Biochemist: Which surface of the target does the binder cover?

Structural biologist: A helical face of a hemerythrin HHE cation binding domain-containing protein from Micromonospora, where charged and polar side chains run alongside a hydrophobic patch. All structures and binding effects here are computed predictions rather than measurements.

Biochemist: The target sequence is MNDAVSLIQQDHRVLEKLLHQLRDPAVDRVAVVEEVRARLAAHRRAAEQVYPLLAGNDRAADRMPDLATAEERLEALRASDPTSDRFEGALREFSEAVAQHIQTEETEVLPEFAIDDDPKMLERAGAAFDDHRVDELRVYGIDDRAPGR

The starting binder is MDLEKSYEEAKKFLEKAFRIFEFGKKYITDPKAKKELRKLEFTFERLAEYIEFLFELGEGERIKRLIEEAKEKAEKSELYQELKELFEEVFR

The two are predicted to dock like this:
Amino acid sequence: MNDAVSLIQQDHRVLEKLLHQLRDPAVDRVAVVEEVRARLAAHRRAAEQVYPLLAGNDRAADRMPDLATAEERLEALRASDPTSDRFEGALREFSEAVAQHIQTEETEVLPEFAIDDDPKMLERAGAAFDDHRVDELRVYGIDDRAPGR
Amino acid sequence: MDLEKSYEEAKKFLEKAFRIFEFGKKYITDPKAKKELRKLEFTFERLAEYIEFLFELGEGERIKRLIEEAKEKAEKSELYQELKELFEEVFR
């Protein structure tokens, strides 16, 4: 099922896996944080392009859960020494902001789209989400082309 | 952290919820009520998948928070609560 709801959820799992990896100080935390930065930026840009397509409802863009808090906390994380207590605190706060965004979107927003929107529209919006996501990731030097899409 | 306990509690709650959803599909004829129930069912279907993901990552506290939210949603849904009461009378 390659509709927008499924693909947004799939991208959330990728982000959460990377955040989990960051808990282990033995990983290359700088590199993983930069990948998280790229993927969060791509997620946001792709979702912004797709939300207007999904709602037949009022103010579809307003239903997209805010990412500003997560993005602010990501900048604090990027600015911290990955071996420091400051990094650990910043990682916890960033992870909490990302988890809250994901939980709100998946439990309060996406179900409305999944049930209320035309399945063909959801599939078309899914293709658009993935295209925008891949295009933005390419700007960051990540080639993330999904087979069959 | 009690990962296994959080996971088993979540599975037990969701398994019962899905039985209540199936019961409700047979009971409810009003189209608006059917749609309302389907949205909650969809949410719980996605939470079941998310909980499996979190279990594989060892995220017991996240599982606990998700299931608390699911229980709260169920408690706030008058339709779900009516169905649960009827379900429990029929099957208990």
């Amino acid at each position: 099922m390659n509709d927008a709801v499924s693909l947004i959820q799939q991208d959330h799992r990728v982000l959460e896996k990377l955040l989990h990896q960051l808990r282990d100080p033995a990983v290359d935390r700088v590199a993983v944080v930069e990948e998280v930065r790229a993927r969060l930026a791509a997620h946001r840009r792709a979702a912004e392009q797709v939300y207007p397509l999904l709602a037949g409802n009022d103010r579809a863009a307003d239903r997209m859960p805010d990412l500003a808090t997560a993005e602010e906390r990501l900048e604090a994380l990027r600015a911290s020494d990955p071996t420091s207590d400051r990094f650990e605190g910043a990682l916890r706060e960033f992870s909490e902001a990302v988890a809250q965004h994901i939980q709100t979107e998946e439990t309060e927003v996406l179900p409305e789209f999944a049930i209320d929107d035309d399945p063909k529209m959801l599939e078309r919006a899914g293709a658009a989400f993935d295209d925008h996501r891949v295009d933005e990731l390419r700007v960051y030097g990540i080639d993330d082309r999904a087979p069959g899409r | 952290m009690d990962l296994e306990k959080s996971y088993e509690e979540a599975k037990k709650f969701l398994e019962k919820a899905f039985r209540i959803f199936e019961f409700g599909k047979k009971y409810i004829t009003d189209p608006k009520a059917k749609k309302e129930l389907r949205k909650l069912e969809f949410t719980f279907e996605r939470l079941a998948e998310y909980i499996e993901f979190l279990f594989e990552l060892g995220e017991g506290e996240r599982i606990k928070r998700l299931i608390e939210e699911a229980k709260e949603k169920a408690e706030k849904s008058e339709l779900y609560q009516e169905l649960k009461e009827l379900f429990e009378e029929v099957f208990r």

What happens with glycine in place of the binder's Glu69?

Structural biologist: It is predicted to boost binding, and this candidate becomes the template. Glu69, on helix 3, hydrogen-bonds to the target's Gln103 and Thr107 but lies near its Glu108. Glycine only grazes Gln103, so relief of charge repulsion may outweigh the lost bonds.

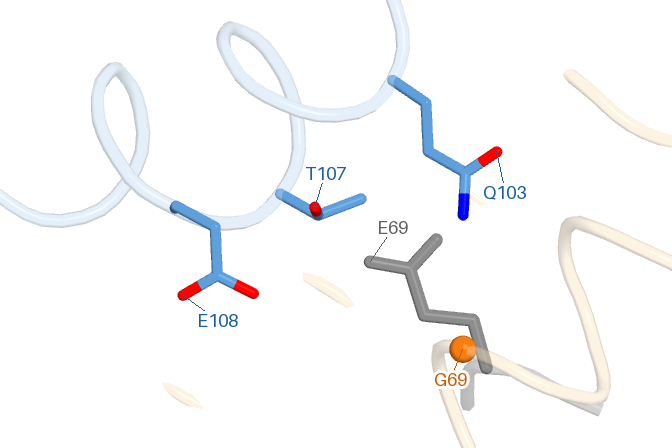
Glycine in place of Glu69 near the target's Gln103, Thr107 and Glu108, with old side chains gray, new ones orange and target residues blue. These views use one predicted model apiece and draw its polar contacts as dashes; the discussion ignores those that don't recur across predictions.

Biochemist: And serine in place of Leu66, with glutamate in place of Lys73?

Structural biologist: The calculation strongly disfavors them. Leu66 rests against the target's Gln103, while Lys73 bonds to the backbone of its Thr107 and pairs with its Glu108. Neither replacement keeps a steady contact, and the binder's Tyr50 loses the target's Ile102. Glu108 may repel the new glutamate, but either mutation could be responsible.

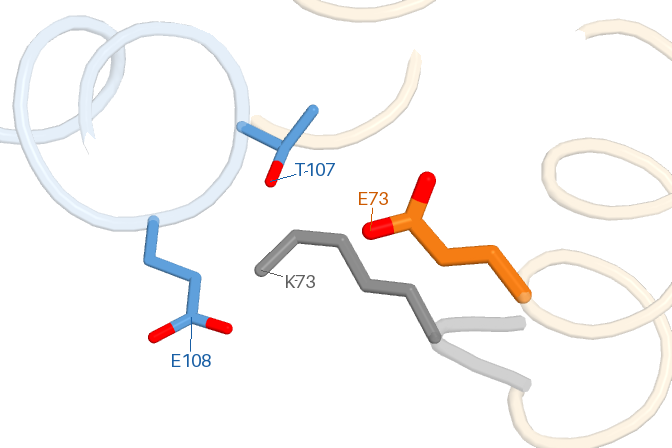
Glutamate in place of Lys73, with the target's Thr107 and Glu108.

Biochemist: What about arginine in place of both Lys39 and Leu66?

Structural biologist: That is expected to hurt considerably. On helix 2, Lys39 forms salt bridges with the target's Glu112 and Asp116; arginine keeps only the latter. Arg66 still meets the target's Gln103, but the binder's Lys35 and Tyr50 lose their packing on Ile115 and Ile102, respectively. The larger side chains may unsettle the fit.

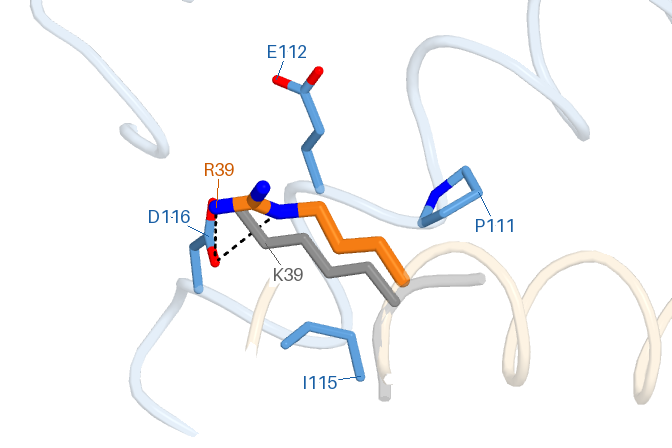
Arginine in place of Lys39, with the target's Pro111, Glu112, Ile115 and Asp116.

Biochemist: How does glutamate in place of Arg62 fare?

Structural biologist: Predicted binding is essentially unchanged, so the template stays. The salt bridge to the target's Glu16 disappears, and glutamate just brushes its Ala99. A new hydrogen bond from the binder's Arg65 to the target's Gln103 may compensate.

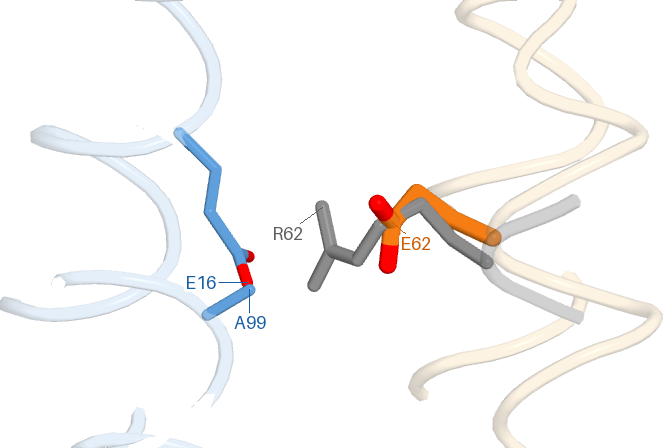
Glutamate in place of Arg62, with the target's Glu16 and Ala99.

Biochemist: Take methionine in place of Arg46, valine in place of Ile63 and lysine in place of Arg65.

Structural biologist: The predicted effect is positive, and all three enter the template. Arg46 packs against the target's Gln9; methionine also reaches its Glu106, Leu110 and Pro111, plausibly because a flexible nonpolar chain suits that partly greasy spot. Position 63 has no stable contact either way, and Lys65 gives up arginine's salt bridge to the target's Glu96. The binder's Glu49 gains a hydrogen bond to Gln9, while its Lys73 loses one to Thr107. No mutation can be credited alone.

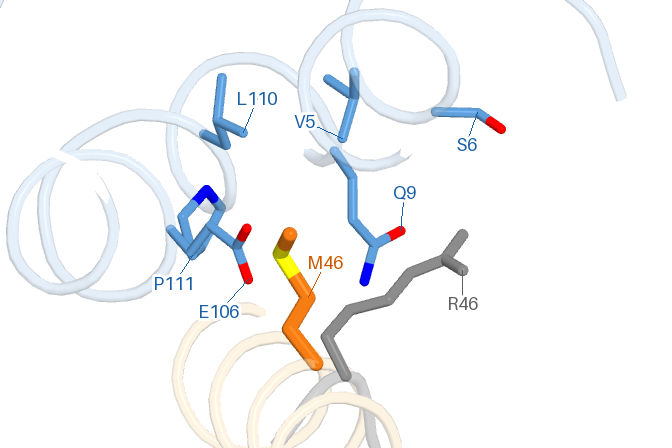
Methionine in place of Arg46, with the target's Val5, Ser6, Gln9, Glu106, Leu110 and Pro111.

Biochemist: And glutamate in place of Arg62 on this template?

Structural biologist: Now it is predicted to diminish binding. The bridge to the target's Glu16 goes again, as does the bond from the binder's Glu49 to the target's Gln9. With lysine at binder position 65, no bond to Gln103 appears, which may explain the difference.

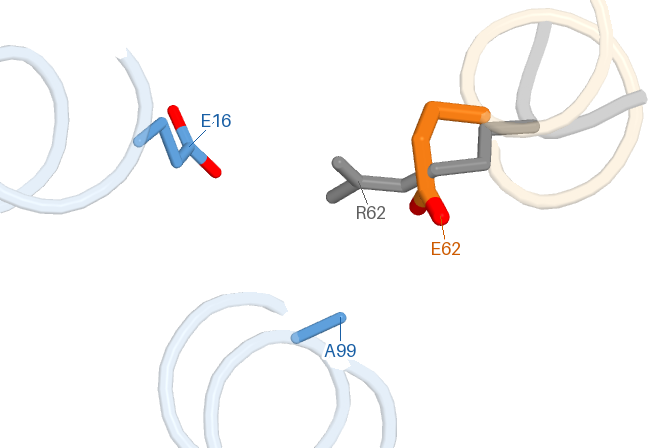
Glutamate in place of Arg62, shown beside the target's Glu16 and Ala99.

Biochemist: What of glutamine in place of Tyr50, asparagine in place of Leu57 and serine in place of Glu59?

Structural biologist: That candidate is far inferior by the score. Tyr50 lies against the target's Arg13 and Ile102 and hydrogen-bonds to its Glu16; glutamine trades all that for a bond to Glu106. Asn57 scarcely reaches the target's His20, which leucine covers, and Ser59, in the loop, loses the salt bridge to its Arg23. These small polar residues probably leave too much surface unengaged, despite a new bond from the binder's Thr43 to the target's Thr107 backbone.

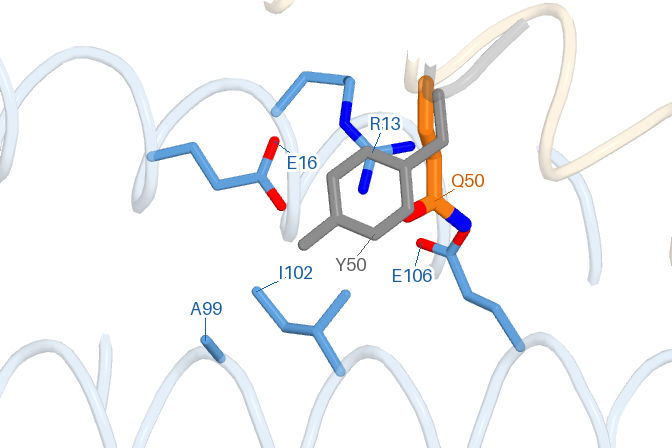
Glutamine in place of Tyr50, with the target's Arg13, Glu16, Ala99, Ile102 and Glu106.

Biochemist: Then alanine in place of Thr43, with arginine in place of Tyr50?

Structural biologist: The calculation favors this pair, making it the template. Alanine keeps threonine's packing against the target's Thr107. Arg50 retains contact with the target's Arg13 and Ile102, forms a salt bridge with its Glu16 and hydrogen-bonds to its Gln103. That reach and charge may outweigh repulsion from Arg13, though alanine could also contribute. The binder's Leu54 now meets Glu16, while its Arg62 leaves Glu16 for the target's Glu96.

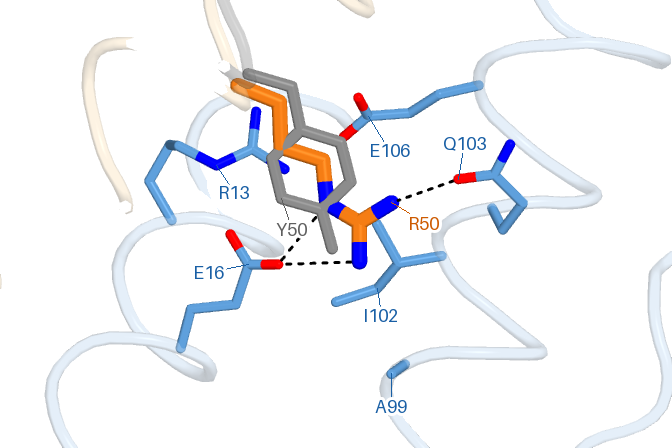
Arginine in place of Tyr50, with the target's Arg13, Glu16, Ala99, Ile102, Gln103 and Glu106.

Biochemist: How about histidine in place of Phe53, glutamate in place of Arg62 and phenylalanine in place of Lys73?

Structural biologist: The predicted effect is neutral, and none is kept. Histidine preserves phenylalanine's packing on the target's Arg13, bonds to that residue's backbone and touches its neighbor Glu16. Position 62 swaps salt-bridge partners on the target, from Glu96 to Arg23. Phe73 rests on the target's Thr107 but lacks lysine's hydrogen bond and its bridge to Glu108. Gains and losses may cancel.

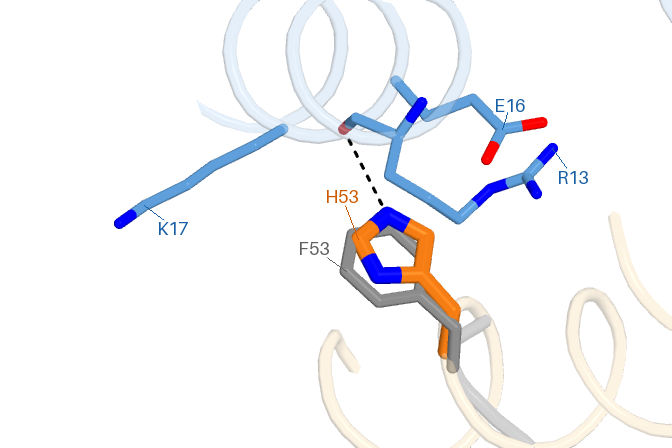
Histidine in place of Phe53, with the target's Arg13, Glu16 and Lys17.

Biochemist: And histidine in place of Phe53 alone?

Structural biologist: By the score it is level with the template, which stays. Histidine makes the same additional contacts, while the binder's Glu49 pairs with the target's Arg13 and its Leu57 meets the target's Lys17. The contacts don't explain why this brings no gain.

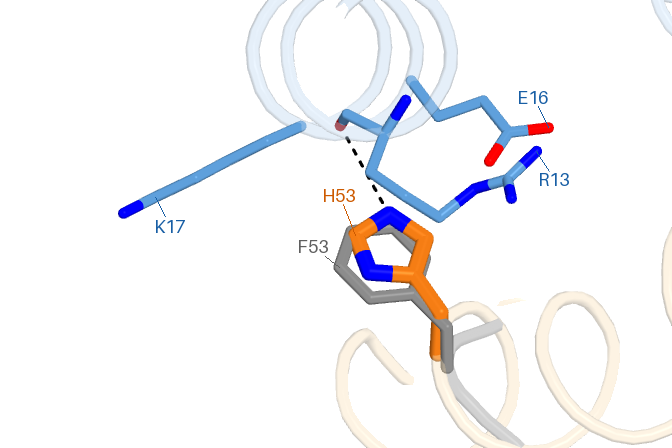
Histidine in place of Phe53 as a lone mutation, with the target's Arg13, Glu16 and Lys17.

Biochemist: What follows from leucine in place of Lys39 and valine in place of Leu57?

Structural biologist: They are expected to hurt. Leucine preserves packing on the target's Pro111, Glu112 and Ile115 but cannot form lysine's salt bridges to Glu112 and Asp116. Valine keeps a backbone hydrogen bond to the target's His20 but no longer packs against it. Either loss could matter, and new salt bridges to the target's Arg13 and Arg23 apparently don't compensate.

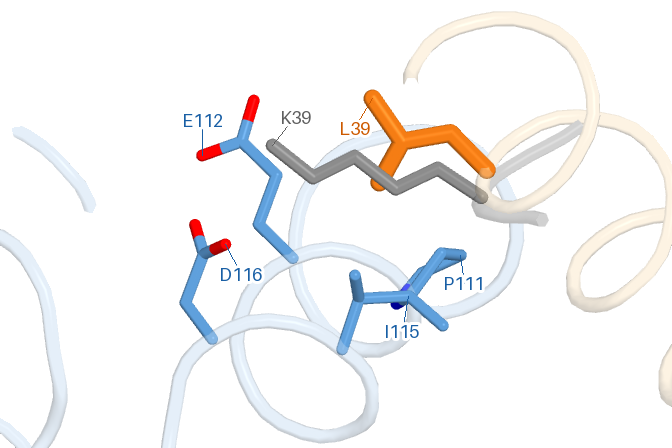
Leucine in place of Lys39, with the target's Pro111, Glu112, Ile115 and Asp116.

Biochemist: Aspartate in place of Glu49?

Structural biologist: It makes no appreciable predicted difference and is not adopted. Both acids only skim the target's Gln9 here, so shortening the chain probably costs little.

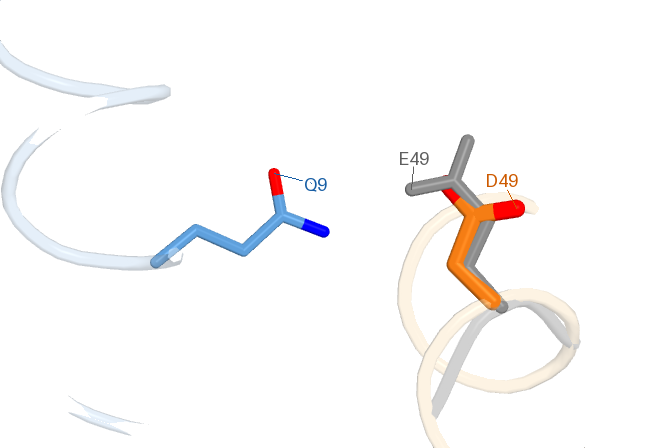
Aspartate in place of Glu49, with the target's Gln9.

Biochemist: Arginine in place of Lys64?

Structural biologist: The calculation is indifferent, so lysine remains. Neither residue at this helix 3 position holds a contact with the target.

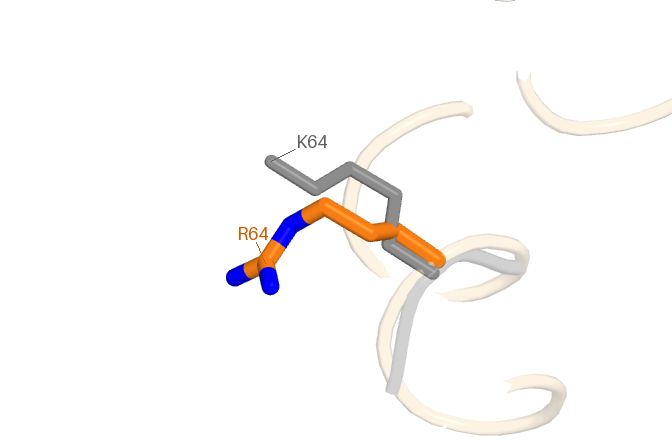
Arginine in place of Lys64, with no target residue close enough to draw.

Biochemist: Consider alanine in place of Arg38, glutamate in place of Arg62 and phenylalanine in place of Lys73.

Structural biologist: Predicted binding holds about steady, as does the template. Alanine still meets the target's Ile115, suggesting that arginine's length is dispensable there. Glu62 again exchanges the target's Glu96 for its Arg23, and Phe73 keeps only the packing against its Thr107.

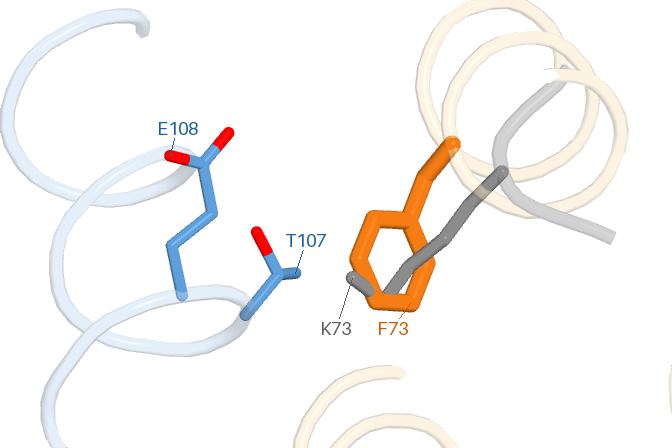
Phenylalanine in place of Lys73, with the target's Thr107 and Glu108.

Biochemist: And alanine in place of Arg38, aspartate in place of Glu49 and histidine in place of Phe53?

Structural biologist: Together they are expected neither to help nor to hurt. Ala38 keeps the target's Ile115, Asp49 now bonds to its Gln9 and pairs with its Arg13, and His53 adds the backbone bond to Arg13. These polar contacts may merely replace interactions with water.

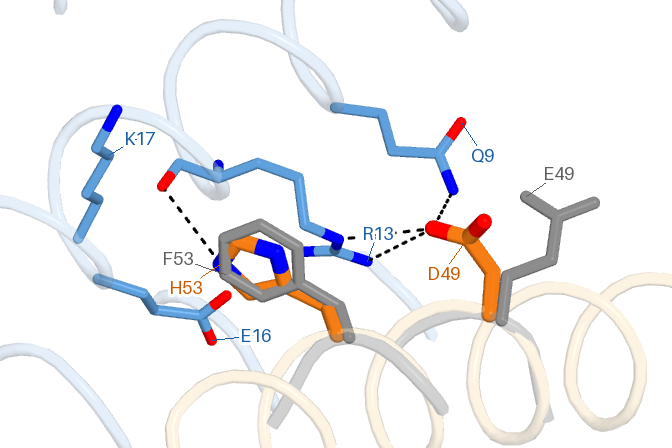
Histidine in place of Phe53 and aspartate in place of Glu49, with the target's Gln9, Arg13, Glu16 and Lys17.

Biochemist: Which design comes out best overall?

Structural biologist: The template carrying Ala43, Met46, Arg50, Val63, Lys65 and Gly69. It is far superior to the start by the score, with a confidently predicted interface.

Its sequence is MDLEKSYEEAKKFLEKAFRIFEFGKKYITDPKAKKELRKLEFAFEMLAERIEFLFELGEGERVKKLIEGAKEKAEKSELYQELKELFEEVFR

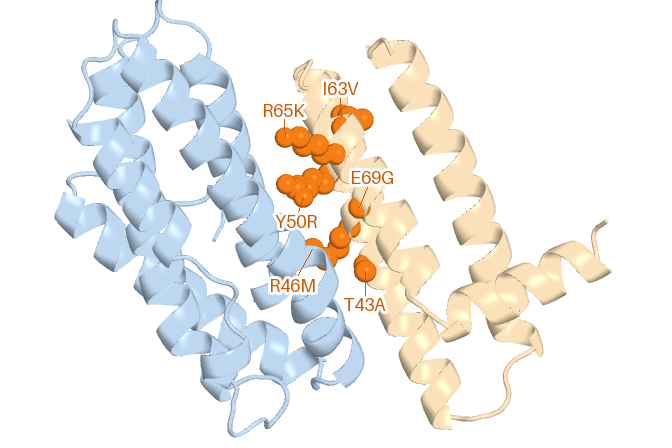
The final complex, with the target pale blue, the binder pale orange and side chains that differ from the start as orange spheres.

Biochemist: So what does this target want from a binder?

Structural biologist: The predictions favor a helix 2 that combines nonpolar packing with well-placed positive charge. The binder's Lys35 and Lys39 serve the acidic Glu112 and Asp116 region, while its Phe42 and Met46 cover the target's patch around Val5, Leu110 and Pro111. Position 50 suits a long side chain reaching the target's Glu16 and Ile102, with arginine in the best design. Position 53 accepts either ring tried, and the binder's Leu57 and Glu59 complement the target's His20 and Arg23.

On helix 3, the predictions favor glycine over glutamate at 69, near the target's Glu108. Avoid an acid there, and be wary of one at 73, or at 62 unless it finds a partner. Replacing the binder's Lys39, Leu57 or Leu66 is disfavored in every combination tried, although none is changed alone. Extra polar contacts around binder positions 49 and 53 bring no predicted gain.